# Comparing nanobody substitutions against Arabidopsis DWA2

DWA2 is a WD repeat-containing protein from Arabidopsis thaliana. The site considered here spans strands and loops, with aromatic side chains set among charged ones.

Target sequence: MQGGSSGIGYGLKYQARCISDVKADRDHTSFLTGTLSLKEENEVHLLRLSSGGSELLCEGLFSHPNEIWDLASSPFDQRIFSTVFSTGDSYGAAIWQIPEPYGQSNSSTLECVASLDAHVGKINCVLWCPSGNSDKLISMDEQNLVFWSLDSSKKSAEVLSKESAGMRHSLSGGAWNPHDVNSVAATSESSIQFWDLRTMKKNNSIERAHVRNVDYNLKREHILVSADDESGIHLWDLRKTKFPVQELPGHTHWTWAVRCNPEYEELILSVGTDSAVNLWFASASSEHKTSESPVEASRQRVNPLLNSYTDYEDSVYGLAWSSREPWIFASLSYDGRVVIESVKPFLPRR

Starting nanobody sequence: QLQLVESGGGLVQAGGSLRLSCTASGRGYMMGWFRQGPGKEREFVARINASGGGTYYADSVKGRFTISRDNAKNTLYLQMNSLKSEDTAVYYCAAEGWSYGLDYWGKGTRVTVSS

On the target, Trp69, Trp254, Trp256 and Tyr334 offered rings to pack against, while Arg17, Lys122, Asp229, Glu230 and Asp314 supplied charge. Numbering runs sequentially along each chain, without an antibody scheme.

All structures and binding outcomes here came from computation rather than experiment. Each candidate was compared with the parent sequence, the best design up to that point.

## Y100M

Y100M was predicted to be tolerated, with no clear change in binding, and was not kept. Like the binder's Tyr100, methionine rested against target Trp69 and Asn124 and hydrogen-bonded through its backbone to Lys122. It also reached target Asp70. A flexible nonpolar side chain could apparently do much of the ring's work.

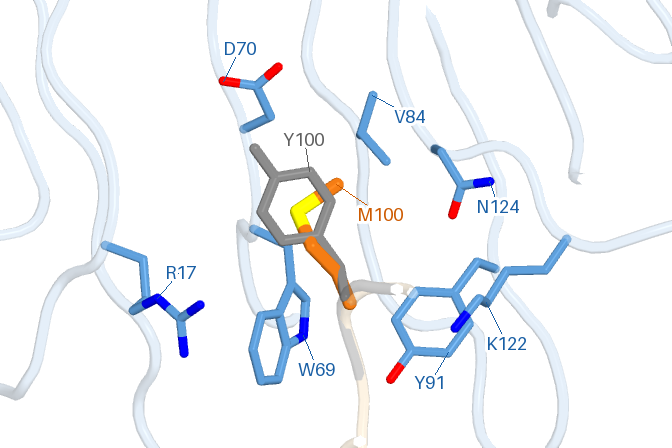
Y100M near target Trp69, Lys122 and Asn124, with the old side chain gray, the new one orange and target residues blue. Only one of the repeated predictions is pictured each time, with dashes for its possible hydrogen bonds; the description keeps to bonds found in a majority of the models.

## A50F

A50F made the nanobody far less likely to bind, by the model, and was dropped. The binder's Ala50 had nestled against target Trp254 and Thr273. Phenylalanine gave no reliable bound structure, so crowding by its large ring is only a plausible explanation.

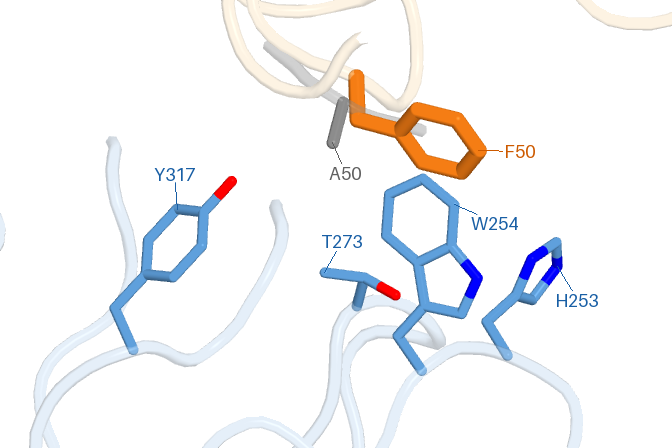
A50F beside target His253, Trp254 and Thr273.

## G54A

G54A was predicted to strengthen binding and became part of the parent sequence. The binder's Gly54 had only grazed target Asp314, whereas alanine packed against that loop residue, as binder Asn49 now did too. The added methyl group may have filled a small gap or steadied the binder's loop.

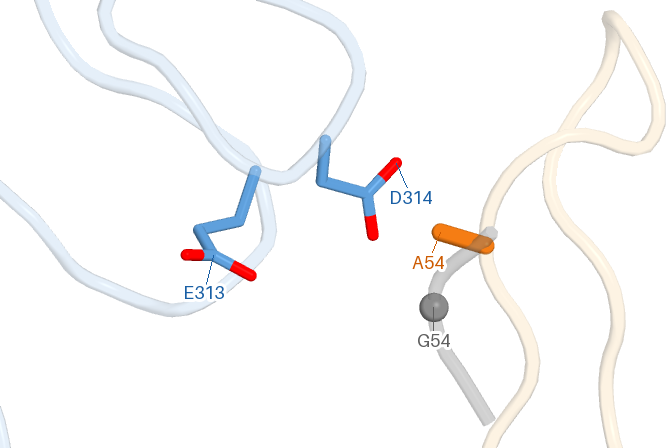
G54A beside target Glu313 and Asp314.

## A50Y

With A50Y, the candidate was a much poorer predicted binder, so alanine stayed. The complex could not be modelled with confidence. Tyrosine may simply have been too bulky for the spot that alanine's methyl occupied against target Trp254 and Thr273.

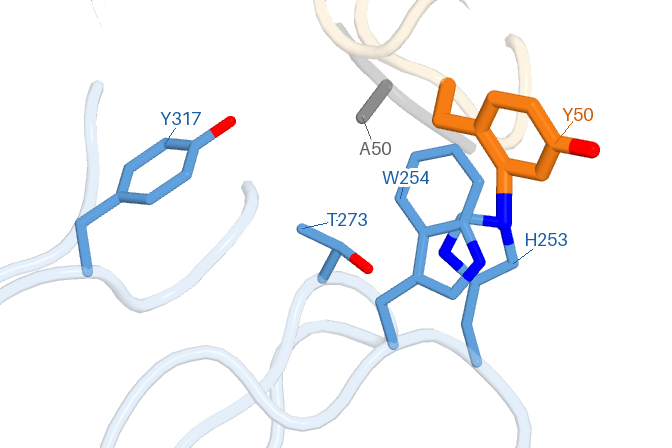
A50Y with target Trp254, Thr273 and Tyr317.

## Y100E

Y100E was predicted to weaken binding and was set aside. Glutamate kept tyrosine's contacts with target Trp69 and Lys122, adding a salt bridge to Arg17 and a hydrogen bond to Trp256. However, it no longer lay against target Asn124, and binder Met30 lost touch with Trp69. The new bonds may not have repaid the cost of stripping water from a charge beside aromatic rings.

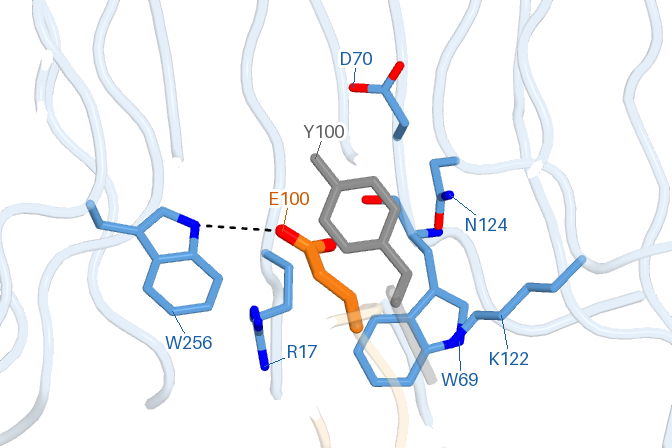
Y100E among target Arg17, Trp69, Asn124 and Trp256.

## A50S

A50S was predicted to be severely damaging, leaving the parent sequence unchanged. No dependable structure showed what became of alanine's contacts with target Trp254 and Thr273. Serine is only a little larger, which suggests that polarity mattered here as well as size.

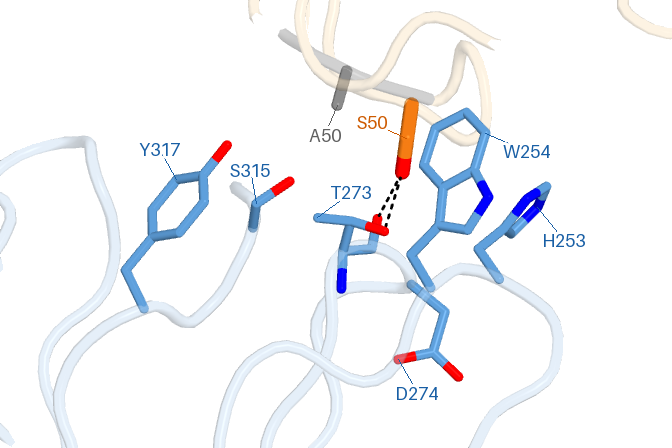
A50S near target Trp254, Thr273 and Ser315.

## A50P

The A50P candidate was predicted to bind more tightly, and proline was carried forward with Ala54. It touched the same target residues as alanine, Trp254 and Thr273. Elsewhere, binder Tyr100 gained packing against target Lys122, while binder Met30 and Phe44 lost theirs against target Trp69 and Leu38, respectively. These shifts do not clearly explain the gain; proline's compact nonpolar ring may have held the loop in a suitable shape.

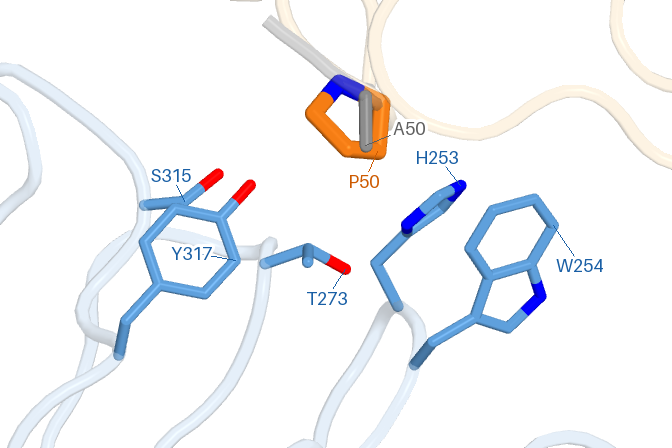
A50P alongside target His253, Trp254 and Thr273.

## M30D

M30D left predicted binding about the same and was not adopted. The binder's Met30 had leaned on target Tyr334, and aspartate traded that contact for a hydrogen bond to target Tyr317. Target Asp314 gained a salt bridge from binder Arg47 but lost hydrogen bonds from binder Asn49 and Tyr56. Gains and losses plausibly cancelled.

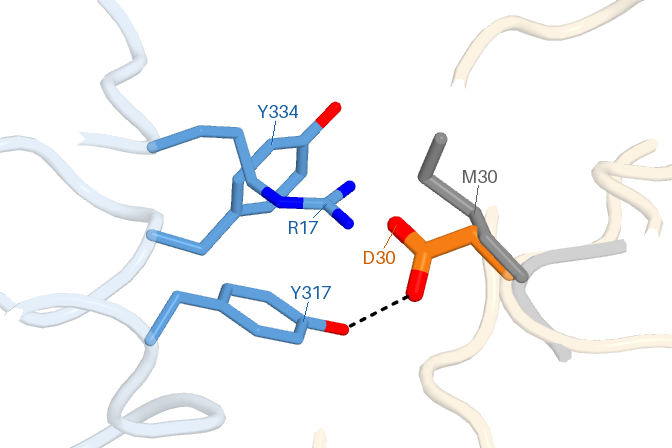
M30D with target Arg17, Tyr317 and Tyr334.

## W98R

W98R was predicted to weaken binding sharply and was rejected. The binder's Trp98 had spread across target Ser172, Ser188, Glu189, His210, Val211 and Arg212. Arginine made hydrogen bonds in this patch but kept packing only with Ser172 and Glu189. Its slender, charged side chain was probably a poor replacement for a broad, flat ring.

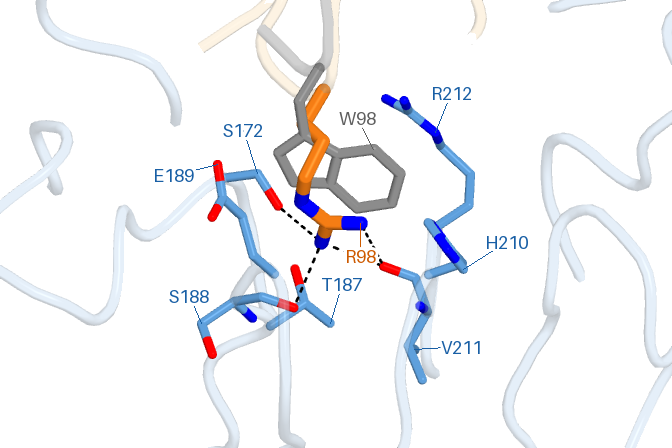
W98R among target Ser172, Glu189, His210 and Arg212.

## R27K

The predicted effect of R27K was neutral, so arginine remained. Lysine reproduced its salt bridges to target Asp229 and Glu230 and its contact with Trp254. A positive charge on a long side chain seemed sufficient for this acidic loop.

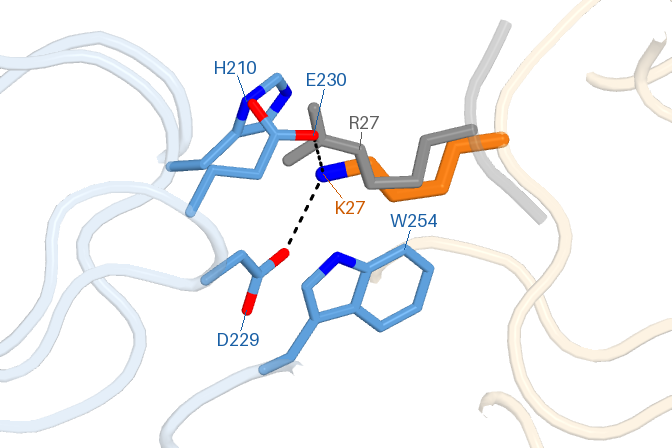
R27K near target Asp229, Glu230 and Trp254.

## M30E

M30E was predicted to be advantageous and joined Pro50 and Ala54 in the parent sequence. Glutamate preserved methionine's packing with target Tyr334 while also touching and hydrogen-bonding to Tyr317. Its extra length over aspartate probably let it engage both rings. It lay near the like charge of target Asp314, but a new salt bridge from binder Arg47 to Asp314 may have offset the repulsion.

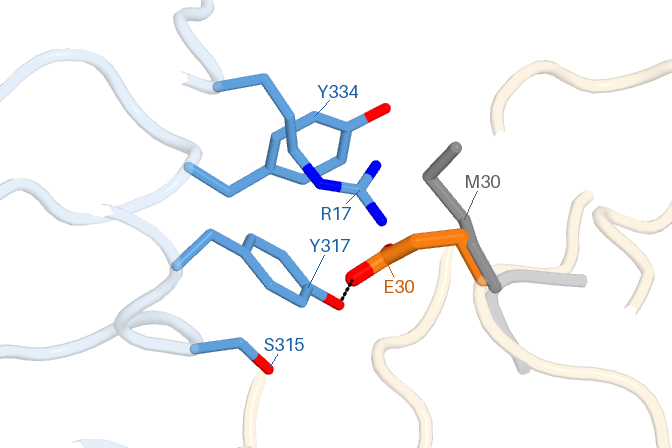
M30E beside target Ser315, Tyr317 and Tyr334.

## W98Y

With W98Y, the nanobody was predicted to bind more weakly, and tryptophan was retained. Tyrosine covered much of the same patch and formed new hydrogen bonds, but lost the packing against target Val211 and the bond to the backbone of target Ser170. The larger double ring appeared to fit this surface more fully.

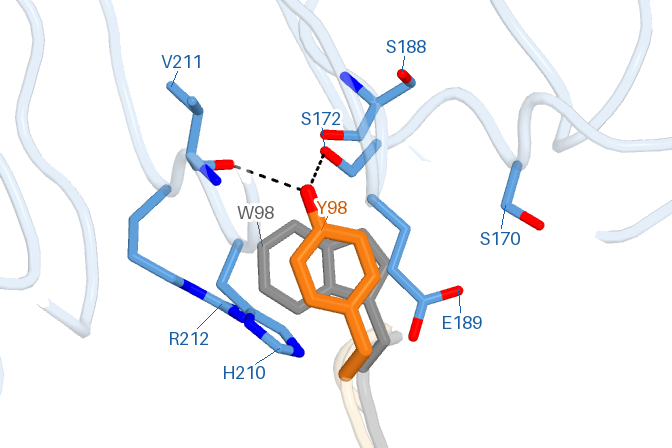
W98Y among target Ser170, Ser172, Val211 and Arg212.

## E96W

E96W produced a far poorer predicted binder and was discarded. The binder's Glu96 had formed a salt bridge with target Arg17, whereas tryptophan merely brushed target Trp69. Binder Tyr29 also lost contacts with target Asp229 and Trp256. The substitution probably both removed a useful charge pair and unsettled the wider interface.

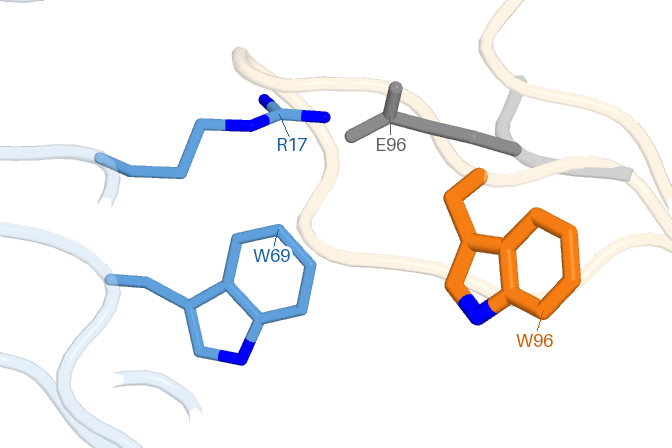
E96W with target Arg17 and Trp69.

## P50L

P50L was predicted to be highly damaging, so proline stayed. Leucine still met target Trp254 and Thr273, but binder Asn49 and Ser51 lost their hydrogen bonds to the Thr273 backbone, and Asn49 lost another to target Ser315. Extra bulk, or the loss of proline's rigidity, may have displaced the loop.

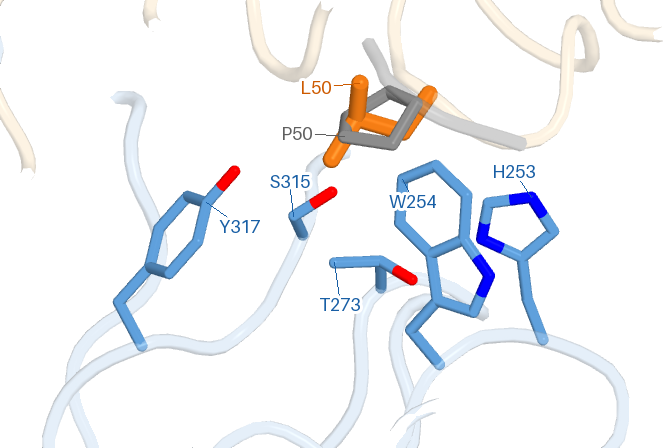
P50L near target Trp254, Thr273 and Ser315.

## M30E, A50P and G54A together

The best design carried M30E, A50P and G54A. It was a far better predicted binder than the starting nanobody, and its interface was modelled with confidence.

Final nanobody sequence: QLQLVESGGGLVQAGGSLRLSCTASGRGYEMGWFRQGPGKEREFVARINPSGGATYYADSVKGRFTISRDNAKNTLYLQMNSLKSEDTAVYYCAAEGWSYGLDYWGKGTRVTVSS

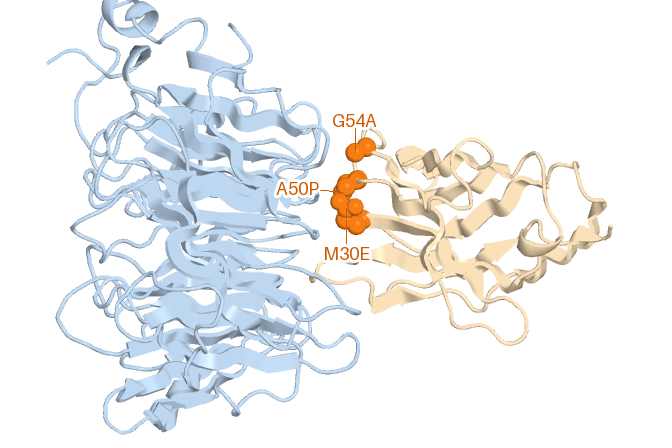
The whole final complex, with DWA2 pale blue, the nanobody pale orange and the M30E, A50P and G54A side chains as orange spheres.

## What DWA2 wants from a binder

The predictions favor tryptophan at binder position 98, covering the target patch around Ser188 and Val211, and glutamate at 96, paired with target Arg17. Against target Trp254 and Thr273, they favor a compact nonpolar residue at 50, with proline ahead of alanine. Glutamate at 30 is preferred for reaching target Tyr317 and Tyr334, as is alanine over glycine at 54, beside target Asp314.

The model allows more freedom at binder position 27, where arginine or lysine suits the acidic loop, and at 100, where tyrosine or methionine packs against target Trp69. It argues against bulky or polar residues at 50, arginine or tyrosine at 98, tryptophan at 96 and glutamate at 100. At 98 and 100, new polar bonds came with lost packing and weaker predicted binding, so the predictions favor preserving the close fit first.